A tryptophan stands out among the residues of the binding site on this acyl carrier protein from unclassified Sorangiineae, sharing the surface with a methionine, a pair of prolines and several acidic side chains. The starting design was a 91-residue helical minibinder. All structures were predicted, and computation rather than measurement decided whether a change strengthened, weakened or maintained binding.

Target sequence: METSLSRASLSAQSVRSWLIGKFAAALEVEPDRIQADEPIVSYGLDSMVTVEIAGELEQVLEMRLPPTLVWDYPTIEAIAEHLATMRR

Starting binder sequence: SEARRQLRTAIYAAEFLVDKIDEIEDDDLRDKLERILDILEDLIDAFAELIADDDDDDDDAEEEIAELREEFEEALELLREFIIEWRAANQ

Predicted starting complex, target first:
């Protein structure tokens, strides 16, 4: 994990950075190969991996998140913006 | 272990489905969710049995884990299709 993310640090930027790191690690590529505005499905990850990442995000943010998160918000940017609006 | 990771992930998906089934009023959509949940529960049982049987690096165990992983991906694809239908119905 290259970028720290917590409930206290929750922002669109911190979520975006954390997810870029997670998807880059899962694909075994450098983070700069991951584009926040690109459909996540285009990277060819297994569905189990995307569900796993949603579960990790749920644990880190201490929020209830659906395992379908990546299908509901299919780009990293969409996920980041959605989660930032849930914070108060 | 890989089997434990898949078990944890399957439980996460199954717990979501249990909650979602309570929210769905449409009988056809609820039936689809219940079928997916049945598949996930069978997978959870199978992964748990592999872990309990002290499944090491045995070639037969590795093949069974790989087969279960493929079934898990298929169940998750069914869930993805459900989400598409559910969003269309709820706008």
């Amino acid at each position: 994990m290259e970028t720290s993310l917590s409930r206290a640090s929750l922002s669109a930027q911190s979520v975006r950075s954390w997810l870029i790191g997670k998807f880059a690690a899962a694909l075994e590529v450098e983070p700069d190969r991951i584009q926040a505005d690109e459909p996540i499905v285009s990277y060819g990850l297994d569905s189990m991996v995307t569900v796993e990442i949603a579960g990790e995000l749920e644990q880190v943010l201490e929020m209830r998140l659906p395992p379908t998160l990546v299908w509901d918000y299919p780009t990293i940017e969409a996920i980041a913006e959605h989660l930032a609006t849930m914070r108060r | 272990s890989e089997a434990r990771r898949q078990l944890r992930t399957a439980i996460y998906a199954a717990e979501f489905l249990v909650d979602k089934i309570d929210e769905i009023e449409d009988d056809d959509l609820r039936d689809k969710l219940e079928r997916i949940l049945d598949i996930l529960e069978d997978l959870i049982d199978a992964f748990a049995e592999l872990i309990a049987d002290d499944d090491d690096d045995d070639d037969d165990a590795e093949e069974e884990i790989a087969e279960l992983r493929e079934e898990f991906e298929e169940a998750l694809e069914l869930l993805r299709e459900f989400i598409i239908e559910w969003r269309a119905a709820n706008q």

The binder presented its first and third helices to the site. Each mutant was built from the best design so far, the incumbent, and compared with it. All substitutions were in the binder.

Y12→F yielded a much looser predicted binder. In helix 1, Y12 had rested against target V51, A54, G55 and P67 and hydrogen-bonded to the backbone of target L65. The mutant could not be placed reliably on the target, which suggested that the missing hydroxyl had anchored the ring.

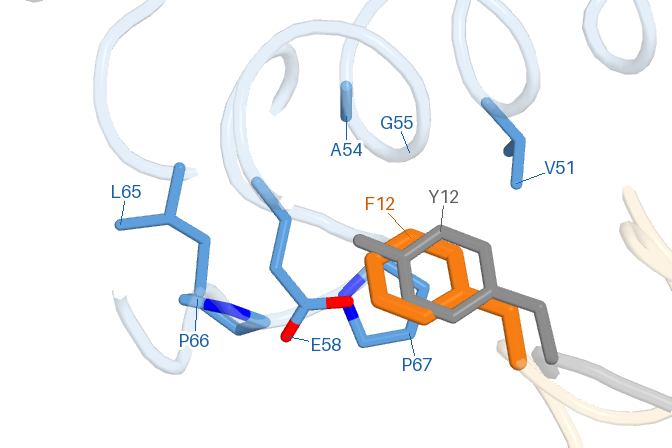
Y12→F near target V51, L65 and P67, with the old side chain gray, the new one orange and target residues blue. Each close-up shows one of several predicted models, with close polar atoms joined by dashes; the text counts only contacts that most of the models share.

Our model estimated that E2→T, F16→L and E73→K together greatly diminished binding. E2 had only grazed target M48, F16 had covered target P66, P67 and T68, and E73 had hydrogen-bonded to the backbone of target S47 and M48. No dependable complex emerged, and the three effects could not be separated.

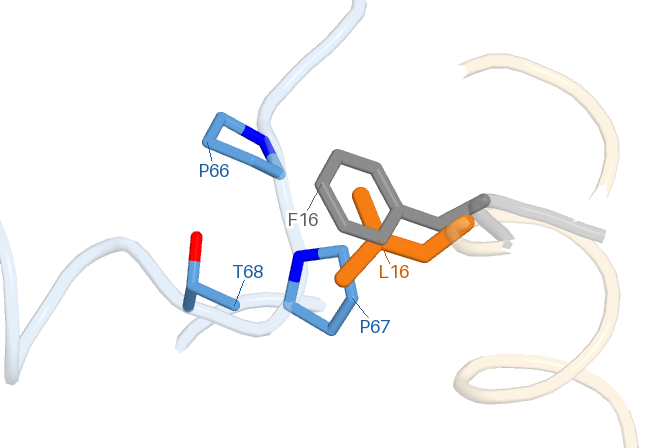
F16→L, overlaid on the earlier design's pose, beside target P66, P67 and T68.

With F16→L alone, modelled binding moved sharply downward, again without a credible pose. Proline rings stack well against aromatic faces, so a smaller, branched leucine was probably a poor partner for target P66 and P67.

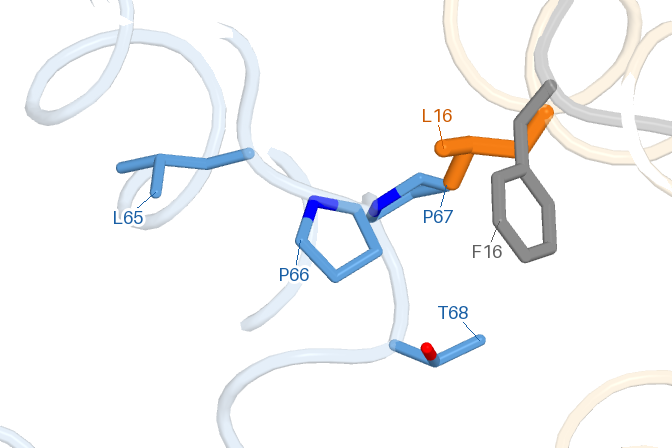
F16→L, superimposed on the earlier pose, against target L65 to T68.

Predicted binding under F16→Y, L76→S and R87→W was severely impaired, and the binder's position became uncertain. In helix 3, L76 had lain against target S47, M48 and V51, while R87 had just brushed target D72. A small polar serine may have left a gap, but the added hydroxyl at 16 or the bulk at 87 could also have been responsible.

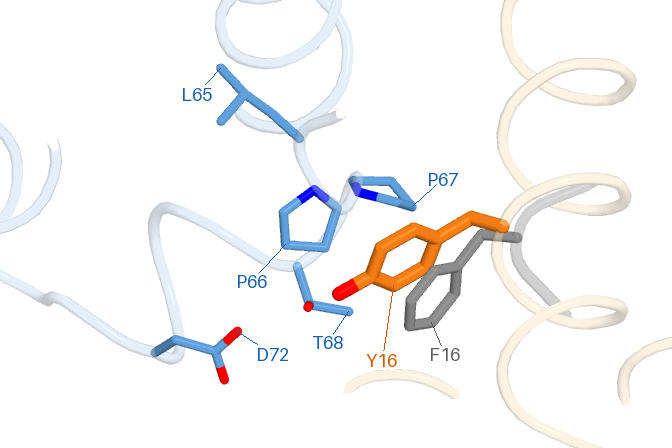
F16→Y, placed on the earlier pose, near target P66, P67, T68 and D72.

From what the model said, A10→S, D27→E and E73→N likely weakened binding a great deal. Neither A10 nor D27 had touched the target consistently, whereas E73 had sat close to the like charge of target D46. Removing that charge might have been expected to help, and with no trustworthy pose the loss went unexplained.

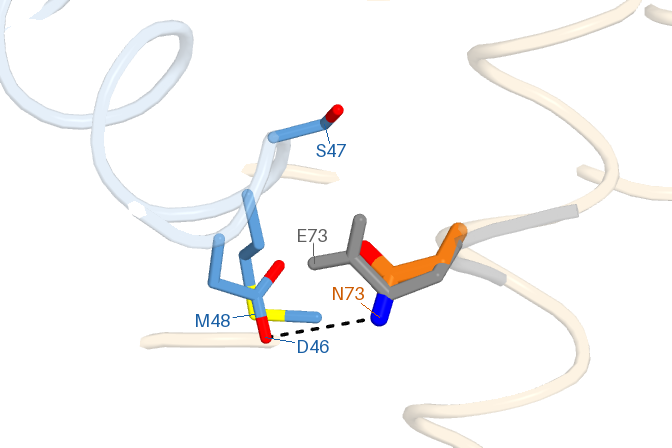
E73→N beside target D46, S47 and M48.

For the L76→M mutant, the computed strength of binding grew, and it became the incumbent. Methionine still met target S47 and V51 but traded target M48 for W71, plausibly because a longer, flexible side chain could reach the indole ring. Binder F47 and R69 now touched target M48, and binder A13 met target P67. Binder E73 drew away from target D46, while F16 lost target T68.

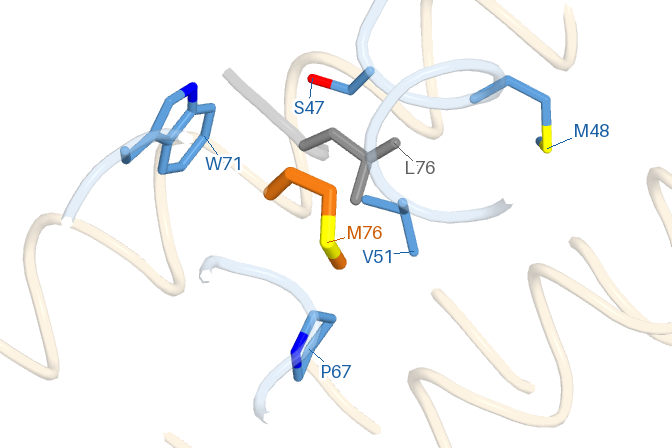
L76→M among target S47, M48, V51, P67 and W71.

Y12→W, applied to this new incumbent, gave a far weaker predicted binder with no well-defined pose. Tyrosine now also touched target E58 and hydrogen-bonded to the backbone of both target L65 and P66. Tryptophan is bulkier and holds its donor elsewhere, so it probably could not reproduce that fit.

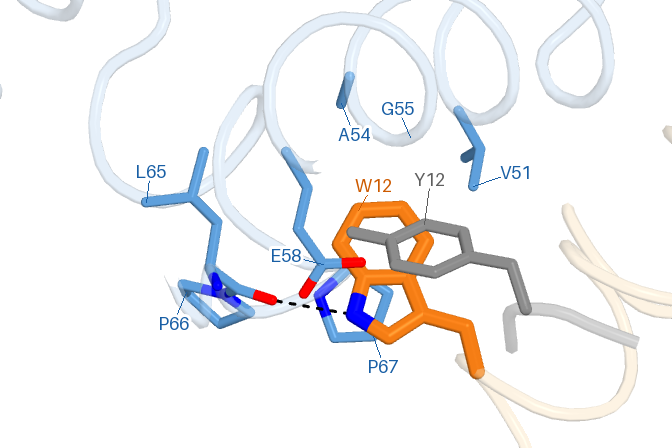
Y12→W near target V51, E58, L65, P66 and P67.

The model estimated that Y12→F, I84→Q and Q91→A cut binding drastically, leaving the complex ill defined. Neither I84 nor the terminal Q91 had made lasting contact with the target, so suspicion fell on the lost tyrosine hydroxyl.

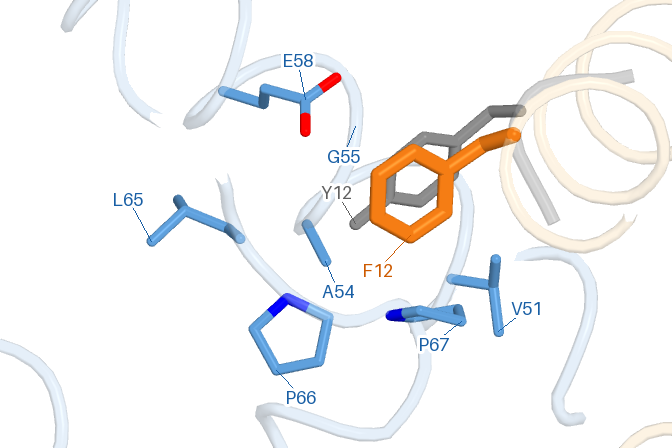
Y12→F, mapped onto the earlier pose, near target V51, L65 and P66.

After Y12→F by itself, modelled binding fell steeply, and again no reliable pose was found. This substitution was thus sufficient for a large loss with either leucine or methionine at 76, supporting the inference that the hydrogen bonding to the target's loop mattered.

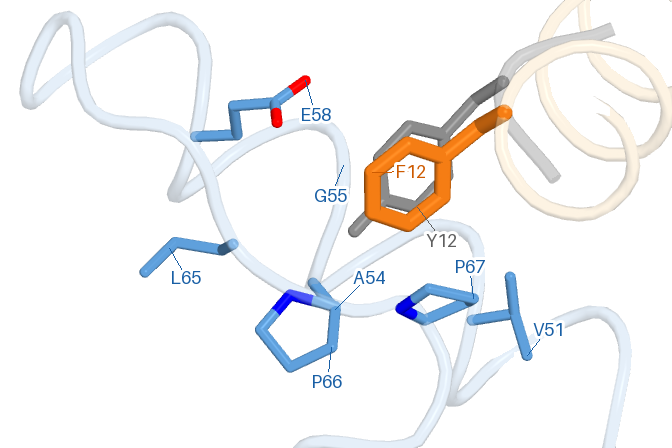
Y12→F facing target A54, G55, L65 and P66.

Binding under R80→V was predicted to be badly impaired. In helix 3, arginine had lain against target W71; valine kept that contact and added target T68, so the contacts alone did not explain the loss. A long cationic side chain may suit the electron-rich indole better, and valine is also less favorable in helices.

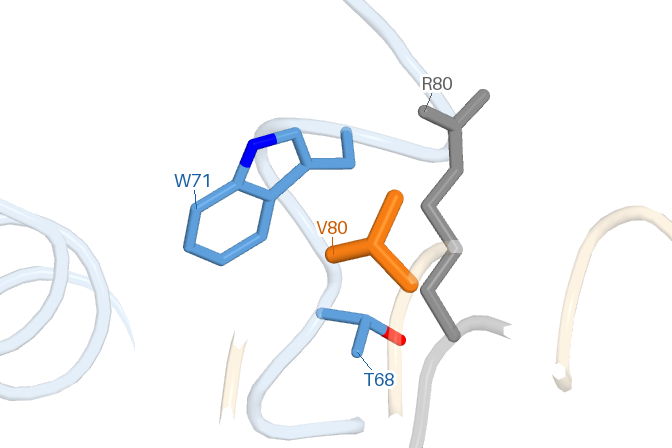
R80→V next to target T68 and W71.

According to the model, F72→V likely reduced binding substantially. In the incumbent, this helix 3 phenylalanine had spanned target S47, M48 and V51. The mutant had no convincing placement, presumably because valine was too short to cover that largely nonpolar patch.

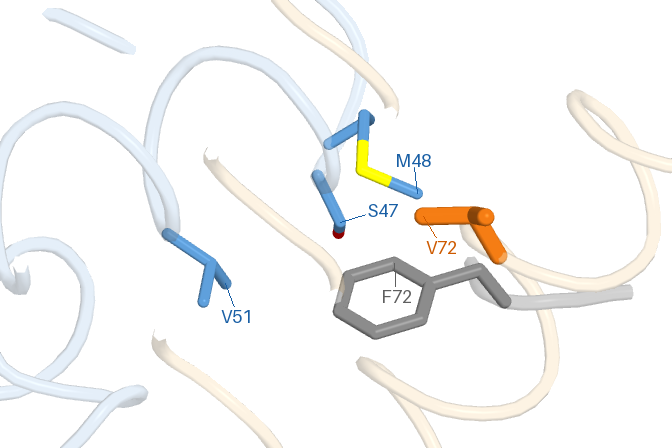
F72→V, laid over the earlier pose, opposite target S47, M48 and V51.

For the mutant combining D19→E, L40→I and E73→N, predicted binding strength rose, and all three substitutions were carried forward. Position 19 lost its salt bridge to target R64, and position 40, in helix 2, made no steady target contact with either side chain. Where E73 had engaged only target S47, N73 hydrogen-bonded to target D46 and the backbone of target S47 and M48. Binder L79 and I83 gained contact with target W71, while the recent contacts of binder A13 and F47 lapsed.

A neutral amide should suit a neighboring carboxylate, but no substitution was isolated. E73→N had also belonged to an earlier mutant with much weaker predicted binding, so any benefit may have depended on context.

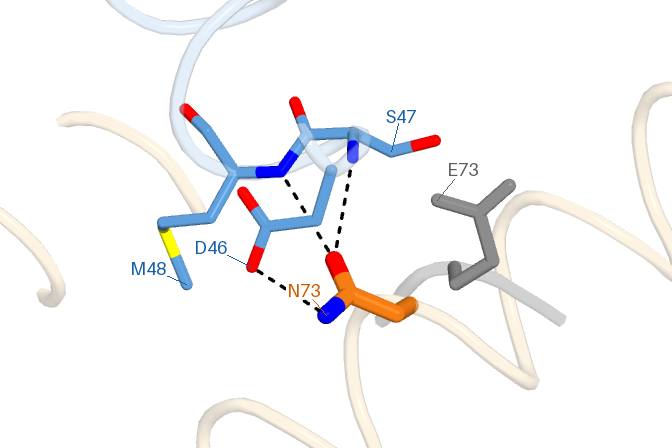
E73→N alongside target D46, S47 and M48.

Q6→E, R69→Q and F72→W together produced a much looser binder in the prediction, with no settled pose. All three original residues had touched target M48; R69 had also formed a salt bridge with target D46, and F72 had met target V51. Lost charge pairing, a new acid near an acidic surface and crowding by tryptophan were all possible causes.

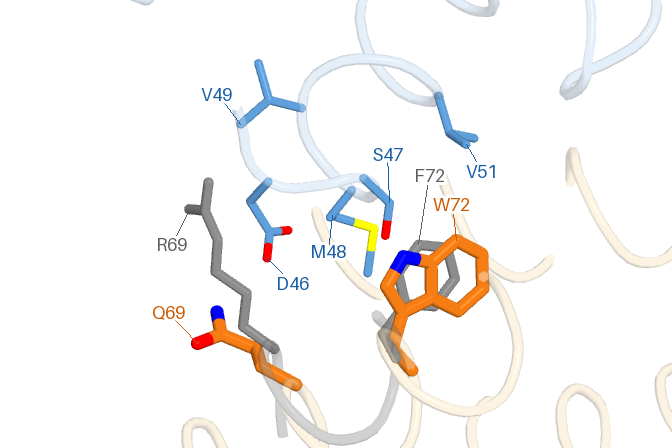
F72→W and R69→Q around target D46, S47, M48 and V51.

Our model estimated that R80→E diminished binding. Glutamate still touched target W71, as arginine had, but a carboxylate cannot make a cation–π interaction, which may account for the decline.

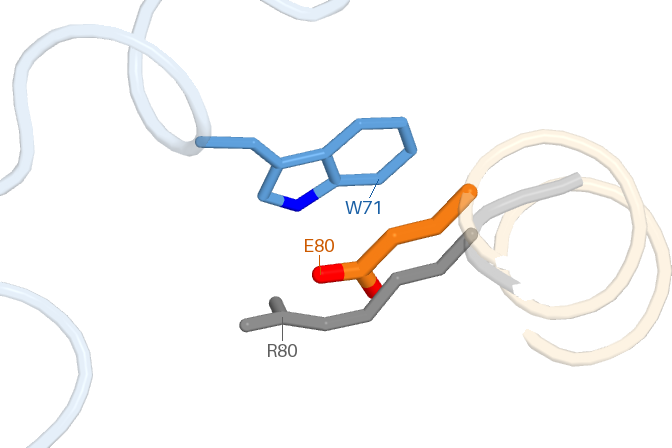
R80→E against target W71.

With E77→D, modelled binding moved neither appreciably up nor down, and the incumbent was retained. Neither acid at this helix 3 position contacted the target steadily, and the charge was unchanged.

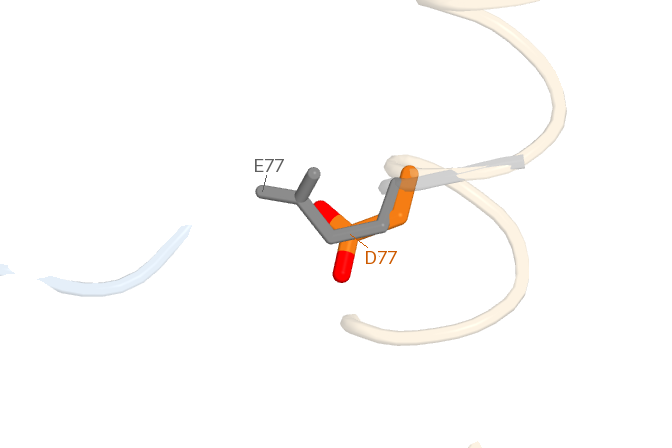
E77→D, with no target residue near enough to be drawn.

Predicted binding under R80→V, now on the incumbent containing N73, was impaired, though by less than before. Valine stayed against target W71, but binder L79 and I83 both left it, L79 shifting to target T68. New contacts from binder N73 to target S47 and binder M76 to target V51 apparently did not compensate. As with glutamate, touching the indole seemed insufficient to replace arginine.

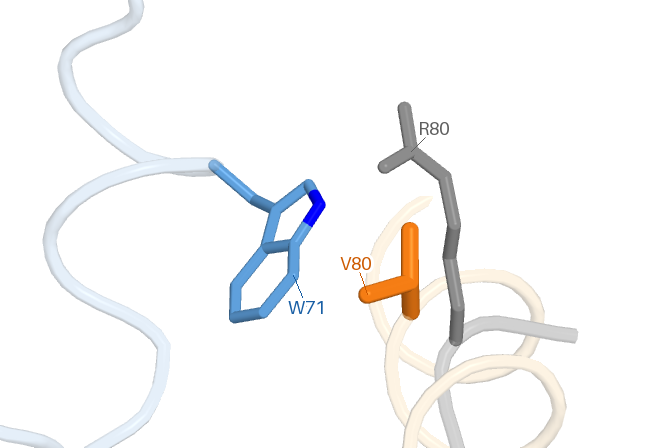
R80→V beside target W71.

The best design therefore carried D19→E, L40→I, E73→N and L76→M. It had a confidently modelled interface and was predicted to bind far better than the starting design.

Final binder sequence: SEARRQLRTAIYAAEFLVEKIDEIEDDDLRDKLERILDIIEDLIDAFAELIADDDDDDDDAEEEIAELREEFNEAMELLREFIIEWRAANQ

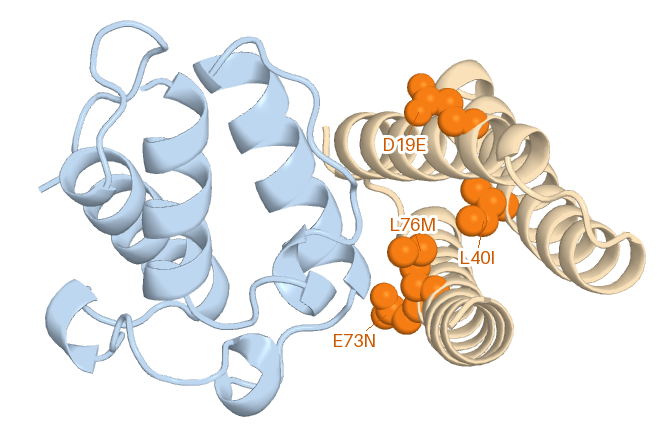
The final complex, with the target pale blue, the binder pale orange and the side chains that differ from the start as orange spheres.

Taken together, the predictions favored two aromatic residues on binder helix 1: tyrosine at 12, hydrogen-bonding to the backbone of target L65 and P66, and phenylalanine at 16, over the target's prolines. On helix 3 they favored phenylalanine at 72 against target M48 and V51, with methionine at 76 and arginine at 80 meeting target W71 alongside binder L79 and I83. Asparagine at 73 near target D46 had more tentative support. Binder R5, R69 and R87 paired with target E52, D46 and D72, respectively, although none was tested alone. The substitutions to avoid, by these predictions, were phenylalanine or tryptophan at 12, smaller aliphatic residues at 16 or 72, and valine or glutamate at 80.